# A nanobody against a Sphingomonadales excisionase family DNA binding protein

This site asks a binder to cover greasy helical side chains while satisfying the charged groups and exposed loop backbone beside them. Burying the first pays, but burying the others without a partner costs.

Target sequence: MEKLSEDLLSGAEAAAEYAGVSRNIIYRLTASGEIPAIRKGRRIYYRKSAIERAFSTDGGNAVPANV

Starting nanobody: QVQLQESGGGLVQAGGSLRLSCAASGSSYIILGMGWYRQAPGKEREFVAGILRGGPTKYADSVKGRFTISRDNAKNTVYLQMNSLKPEDTAVYYCAVRAVSLERLASGGATLDYYWGQGTQVTVSS

Predicted starting complex, target first:
Amino acid sequence: MEKLSEDLLSGAEAAAEYAGVSRNIIYRLTASGEIPAIRKGRRIYYRKSAIERAFSTDGGNAVPANV
Amino acid sequence: QVQLQESGGGLVQAGGSLRLSCAASGSSYIILGMGWYRQAPGKEREFVAGILRGGPTKYADSVKGRFTISRDNAKNTVYLQMNSLKPEDTAVYYCAVRAVSLERLASGGATLDYYWGQGTQVTVSS
Repeated sequence: MEKLSEDLLSGAEAAAEYAGVSRNIIYRLTASGEIPAIRKGRRIYYRKSAIERAFSTDGGNAVPANV
Repeated sequence: QVQLQESGGGLVQAGGSLRLSCAASGSSYIILGMGWYRQAPGKEREFVAGILRGGPTKYADSVKGRFTISRDNAKNTVYLQMNSLKPEDTAVYYCAVRAVSLERLASGGATLDYYWGQGTQVTVSS
């Protein structure tokens, strides 16, 4: 199990590298609400666990809070 | 559309091994997660194992230490190495894929879809 500080990705580039996709895909999935992001001013953060849930085939708690 | 083709199922004695393969084909998609489900007669379909494009894996508790999932990104193929098989592992095994639609990505709509294979039978005799 990953510690909280190890679960956090700073910015879309870090999220893209973790997820194995382009930064543009991260931006688009963020804009569509299909991956959650933590916004603080101009900064954006992602949780590794949240990306894993969104991309996973397990069908579990991947329900987005997209509003 | 993503099309999925499973292979590698069959009949094996308890304690034996099988390796399942699932090849994903199609254009205009990026495959994010790949995995396996199974459904035994009279039971609900259950998650077995999954692997993300970036590498992380997940296993159902019932298969941990016996099954290993892997993928070949160049071939868009996921594998399930099943060792120490038990009669309780008898089921139809389904490949599942989570993918981004590049077409819908361009149009700005919701882009993630699930795709399922037709299944391959695994039978473990005692």

Numbering runs sequentially along each chain, without an antibody scheme. All structures and outcomes here come from computation, and no affinity has been measured. Each round mutates the template, the best design so far, and is compared with it. Mutated residues are always the nanobody's.

## The helical face and its rim

Round 1 changes Gly33 to Tyr in CDR1 and Leu112 to His in CDR3, and the predicted effect is negative. In the template, Gly33 makes a backbone hydrogen bond with target Phe55, and Leu112 lies against target Leu29 and Glu34. The variant finds no reliable pose. Crowding at 33 or polarity at 112 could be responsible.

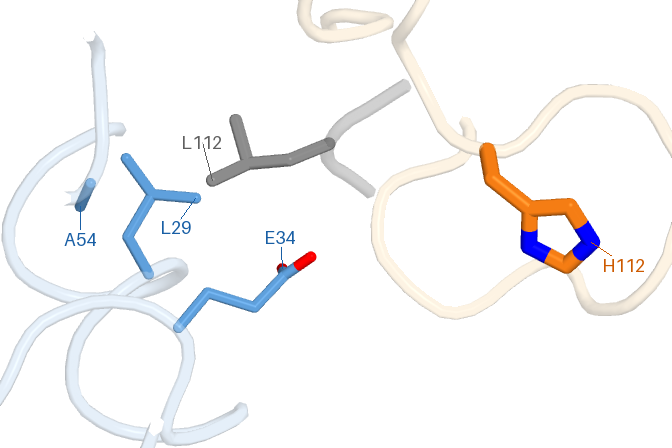
Leu112 to His near target Leu29, Glu34 and Ala54, with the variant overlaid on the earlier pose (old side chain gray, new orange, target blue). Only one of the repeated predictions is pictured each time, with dashes for its possible hydrogen bonds; the text counts only contacts that most of the models share.

Round 2 takes Pro56 to Arg in CDR2 and Ala99 to Ser in CDR3, leaving predicted binding about the same. Proline only grazes the target, whereas arginine packs against and hydrogen-bonds to target Tyr18, to no evident benefit. Neither residue at 99 makes steady contact, and the template stays.

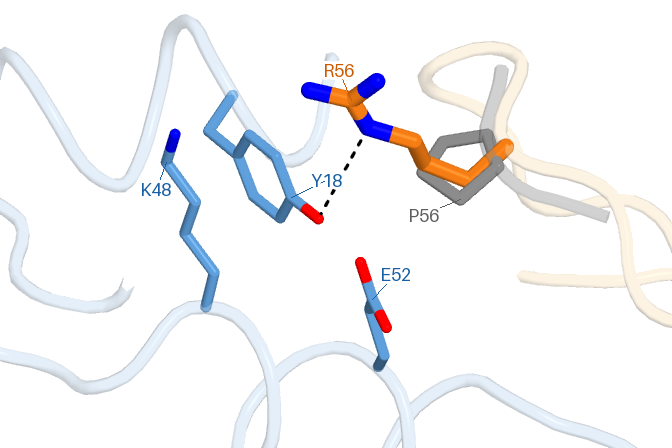
Pro56 to Arg beside target Tyr18 and Glu52.

Round 3 pairs Arg98 to Lys with Leu112 to Phe, both in CDR3, and is predicted to bind better. Lysine keeps arginine's hydrogen bond to the target Ala54 backbone and adds one to that of target Ser56. Phenylalanine still covers target Leu29 and Glu34 but also reaches target Ala54, plausibly filling the patch more fully. The credit cannot be divided, and both enter the template.

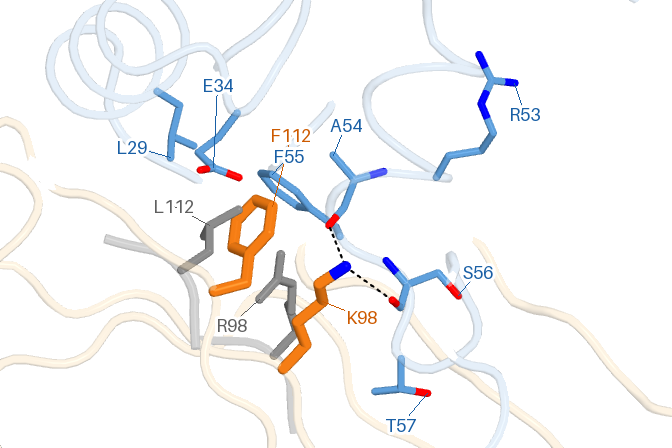
Arg98 to Lys and Leu112 to Phe among target Leu29, Glu34, Ala54, Phe55 and Ser56.

## CDR2 and the turn between helices

Round 4 changes Arg53 to Asn in CDR2 and is predicted to bind worse. Arginine rests on target Gly20 and hydrogen-bonds to its backbone. With asparagine, perhaps too short to do the same, the complex has no dependable pose.

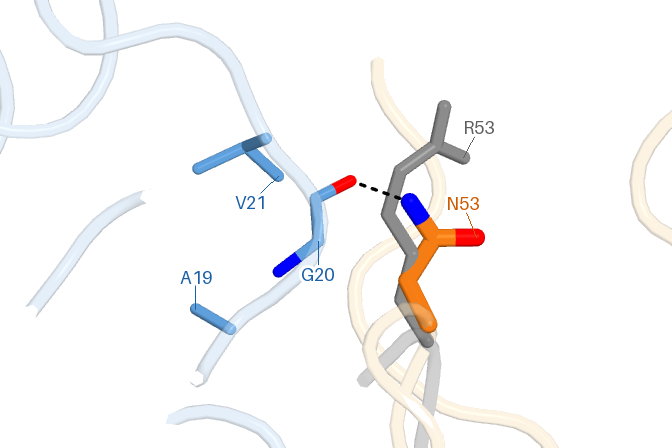
Arg53 to Asn by target Ala19, Gly20 and Val21.

In round 5, Pro56 to Ala in CDR2 and Tyr115 to Trp in CDR3 have an essentially neutral predicted effect. Position 56 trades packing on target Tyr18 for target Glu52, and neither aromatic at 115 holds a steady contact. Neither mutation is kept.

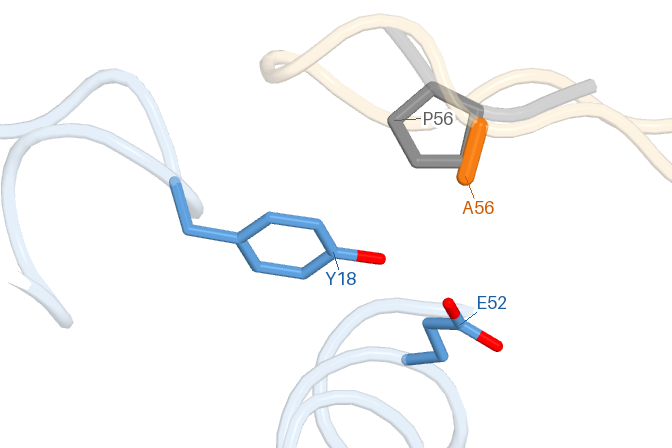
Pro56 to Ala near target Tyr18 and Glu52.

Round 6 tries Arg53 to Tyr, and the predicted effect is strongly negative. The grip on target Gly20 again gives way to an uncertain pose. A large side chain is apparently not enough, which suggests that arginine's flexible reach and hydrogen-bond donors matter.

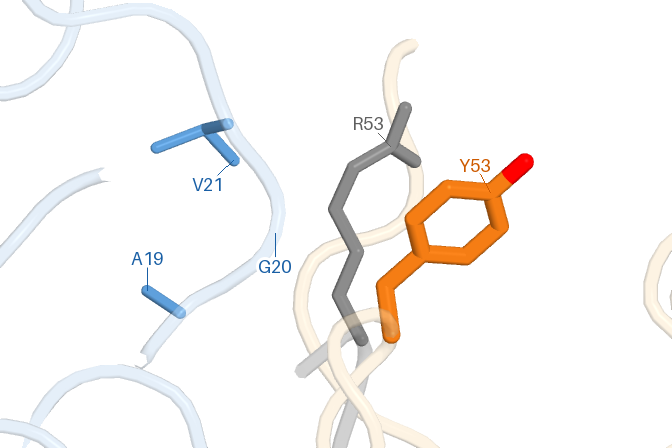
Arg53 to Tyr by target Ala19, Gly20 and Val21.

## CDR3 and the target's C-terminal tail

Round 7 combines Asp113 to Glu and Tyr114 to Leu in CDR3, and is predicted to bind far better. Neither old residue has a steady contact in the template. Now Glu113 touches target Ala65, while Leu114 packs on target Thr57 and forms backbone hydrogen bonds with target Val63 and Ala65. Nanobody Lys98, Thr111 and Phe112 also gain tail contacts, though a few contacts elsewhere lapse. The pair seems to let the tail lie along CDR3 like a strand, and both are carried forward.

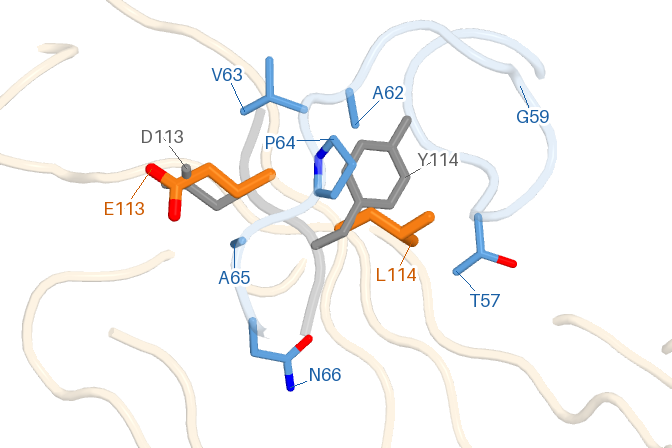
Asp113 to Glu and Tyr114 to Leu along target Thr57, Val63 and Ala65.

## Both loops against the helices

Round 8 makes Arg53 to Lys in CDR2 and Leu105 to Phe in CDR3, with a large negative predicted effect. Lysine still touches target Gly20 but loses the hydrogen bond, so charge alone does not reproduce arginine's contact. Leucine packs on target Ile25, Arg28 and Leu29, whereas phenylalanine makes no lasting contact. Either loss could explain the result.

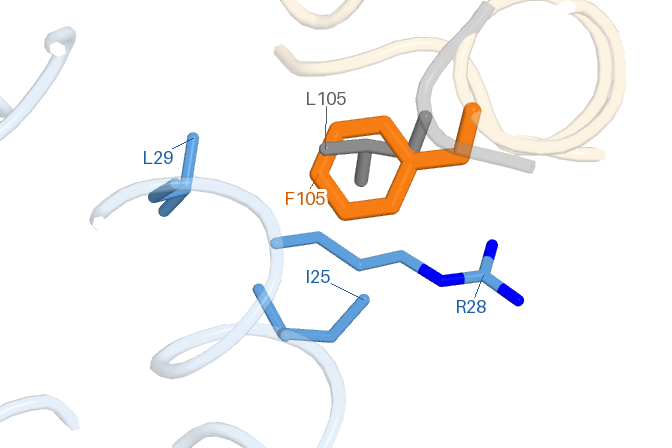
Leu105 to Phe beside target Ile25, Arg28 and Leu29.

Round 9, Leu52 to Phe with Gly54 to Thr in CDR2, is predicted to bind worse. Leucine covers target Glu52, Phe55 and Ser56; the ring leaves the serine and spreads onto target Tyr18, Ala19 and Ile51. Threonine swaps glycine's backbone bond with target Ala19 for one to the target Tyr18 backbone. The broader contact does not help, possibly because the added bulk shifts the loop.

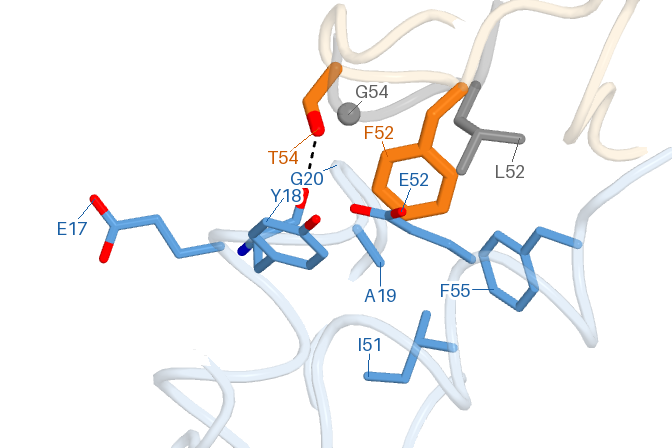
Leu52 to Phe and Gly54 to Thr against target Tyr18, Ala19, Ile51, Glu52 and Phe55.

Round 10 changes only Leu52 to Ile, and the predicted effect is positive. Isoleucine touches the same target residues, Glu52, Phe55 and Ser56. Nearby, nanobody Phe47 gains packing on target Asp58, and nanobody Pro56 on target Glu52. Branching closer to the backbone may seat the loop better, though the contacts do not settle this. Ile52 joins the template.

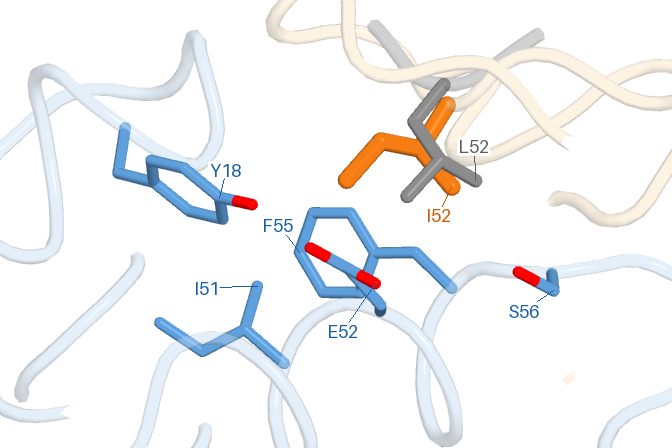
Leu52 to Ile against target Glu52, Phe55 and Ser56.

## The tail and the interface edges

With Tyr115 to Leu in CDR3, round 11 is predicted to bind much worse. In this template tyrosine supports target Ala65 and Asn66, while leucine only brushes the tail. Framework Tyr37 also loses its hydrogen bonds to target Thr57 and Asp58. Position 115 made no steady contact in round 5, but its ring now appears to steady the repositioned tail.

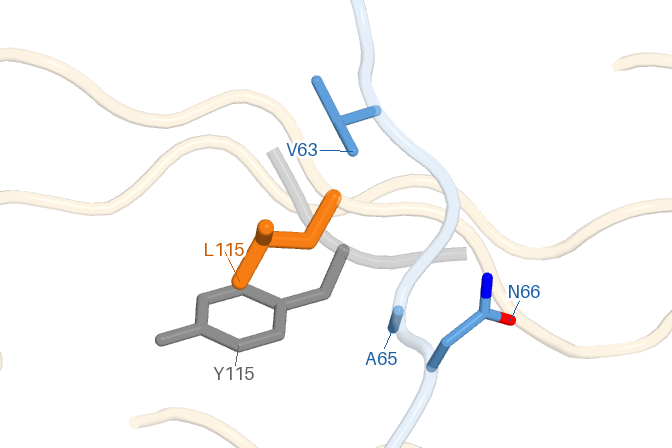
Tyr115 to Leu near target Val63, Ala65 and Asn66.

Round 12 introduces Ser107 to Ala and Ala110 to Pro in CDR3, and the predicted effect is negative. Position 107 has no steady contact either way, and 110 only skims target Glu34 and, as alanine, its neighbours. Contacts shift elsewhere, with nanobody Leu105 leaving target Ile25 and nanobody Gly54 losing its bond to target Ala19. An altered loop shape, perhaps from proline's rigidity, is a possible cause.

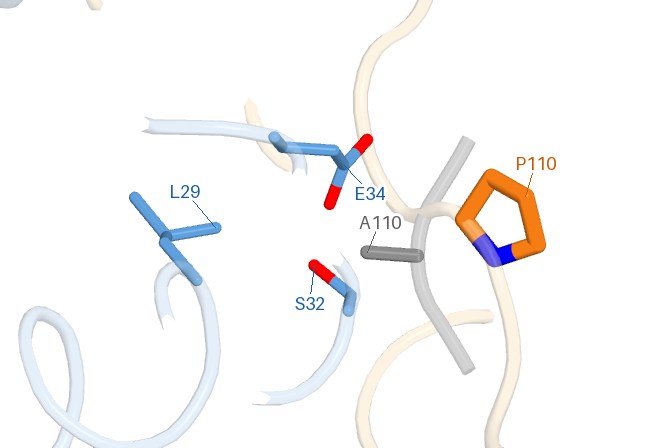
Ala110 to Pro near target Leu29, Ser32 and Glu34.

Round 13, Ser28 to Asp in CDR1 with Pro56 to Ser in CDR2, leaves predicted binding roughly unchanged. Position 28 stays clear of the target. Ser56 gives up proline's packing on target Tyr18 but hydrogen-bonds to target Glu52, apparently an even trade. The template stands.

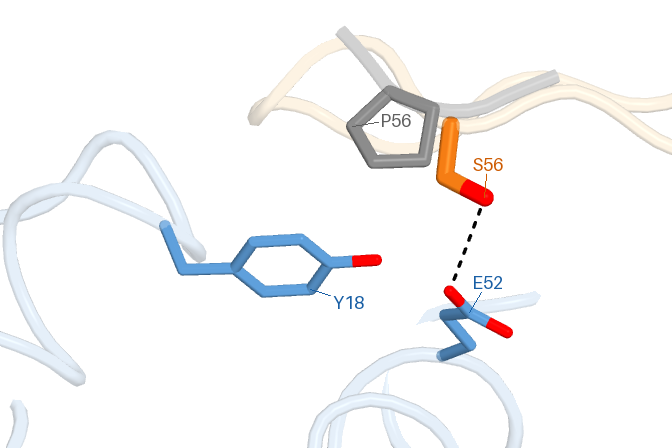
Pro56 to Ser beside target Tyr18 and Glu52.

## The hydrophobic surface

Round 14 brings Leu32 to Tyr in CDR1 and Ala106 to Gln in CDR3, and is predicted to bind worse. Leucine packs on target Phe55, and tyrosine extends to target Val21, Ile25 and Leu29 too. Position 106 keeps its backbone bond to target Arg28. The contacts do not explain the decline, although a hydroxyl among these greasy residues could be costly.

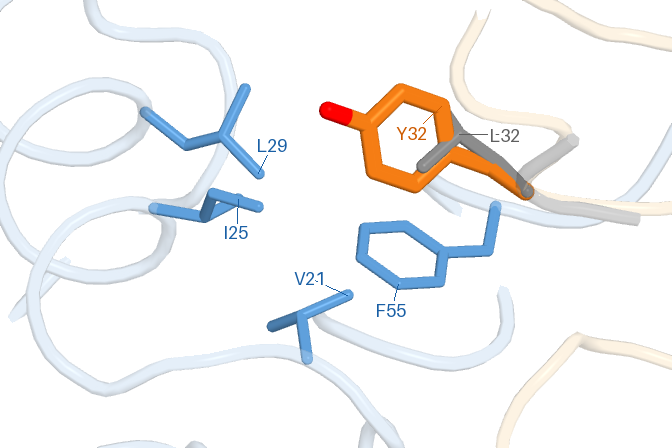
Leu32 to Tyr among target Val21, Ile25, Leu29 and Phe55.

For round 15, Leu32 to Arg, the predicted effect is strongly negative. Leucine's contact with target Phe55 is replaced by no credible pose at all. Burying a charge in this nonpolar patch is the likely penalty.

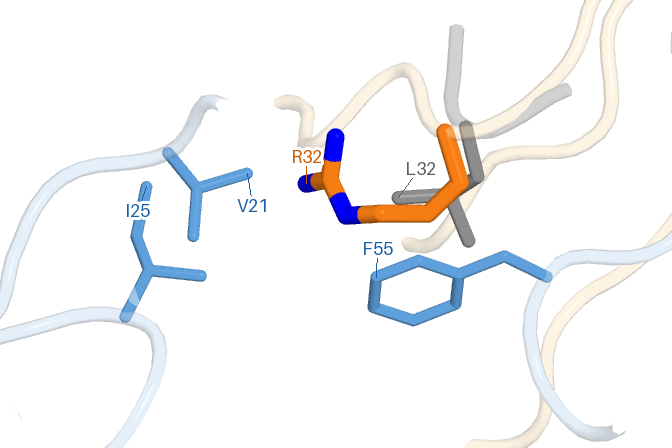
Leu32 to Arg near target Val21, Ile25 and Phe55.

Round 16 changes Leu105 to Met in CDR3, with little difference in predicted binding. Methionine keeps the packing on target Ile25 and Arg28, but loses target Leu29 and the loop's backbone bonds to target Arg28. A flexible nonpolar chain seems an adequate substitute, though leucine stays.

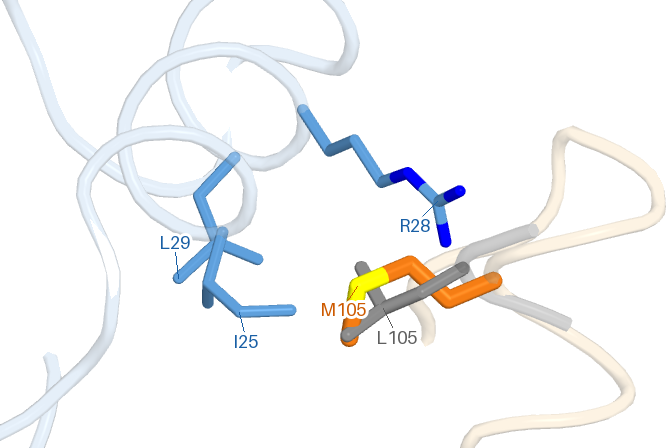
Leu105 to Met beside target Ile25, Arg28 and Leu29.

Round 17 joins Ile52 to Arg in CDR2 with Leu105 to Tyr in CDR3, and is predicted to bind far worse. Both old residues pack on helices, at target Phe55 and Ile25 respectively, and the variant has no trustworthy pose. Either larger, more polar replacement could be the cause.

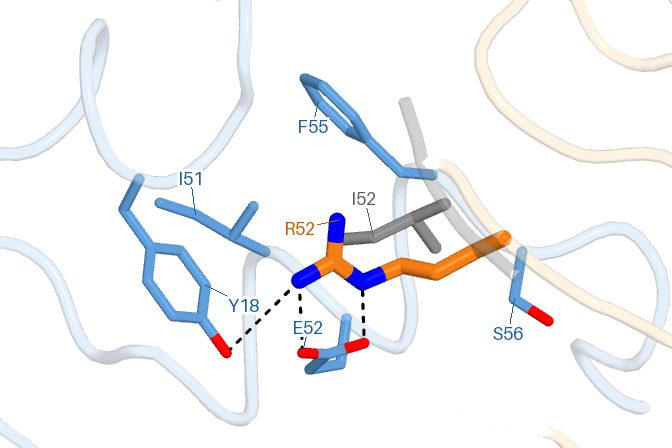
Ile52 to Arg near target Glu52, Phe55 and Ser56.

## What this target wants

The best design is the round 10 template, predicted to bind far better than the start, with a confidently modelled interface. It carries Ile52, Lys98, Phe112, Glu113 and Leu114.

Final nanobody: QVQLQESGGGLVQAGGSLRLSCAASGSSYIILGMGWYRQAPGKEREFVAGIIRGGPTKYADSVKGRFTISRDNAKNTVYLQMNSLKPEDTAVYYCAVKAVSLERLASGGATFELYWGQGTQVTVSS

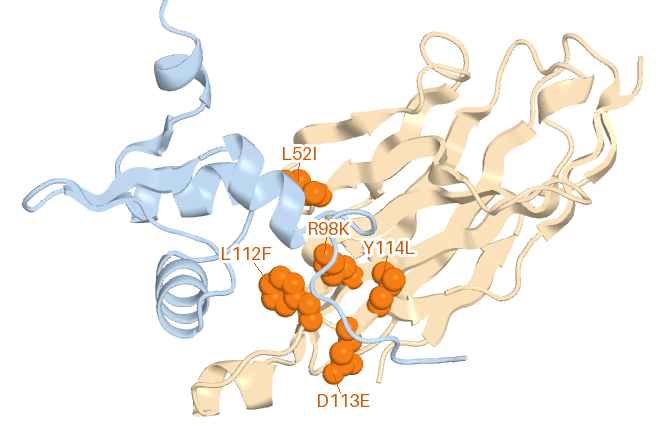
The final complex, with the target pale blue, the nanobody pale orange and side chains that differ from the start as orange spheres.

On the helices, the predictions favor aliphatic side chains: Leu32 and Ile52 against target Phe55, and leucine or methionine at 105 against target Ile25. They favor Arg53 for the backbone at target Gly20, and Lys98 together with Phe112 around target Ala54. Along the tail, they favor the Glu113 and Leu114 pair with the ring of Tyr115. Framework Tyr37 and Phe47 and CDR2 Lys58 meet target Thr57 or Asp58 but are never varied, while position 56 tolerates varied chemistry.

The predictions argue against replacing Arg53, putting a charge at 32 or exchanging Tyr115 for leucine. More tentatively, since these come only in paired mutations, they disfavor aromatics at 32, 52 and 105, arginine at 52, histidine at 112, proline at 110, and side chains in place of Gly33 or Gly54.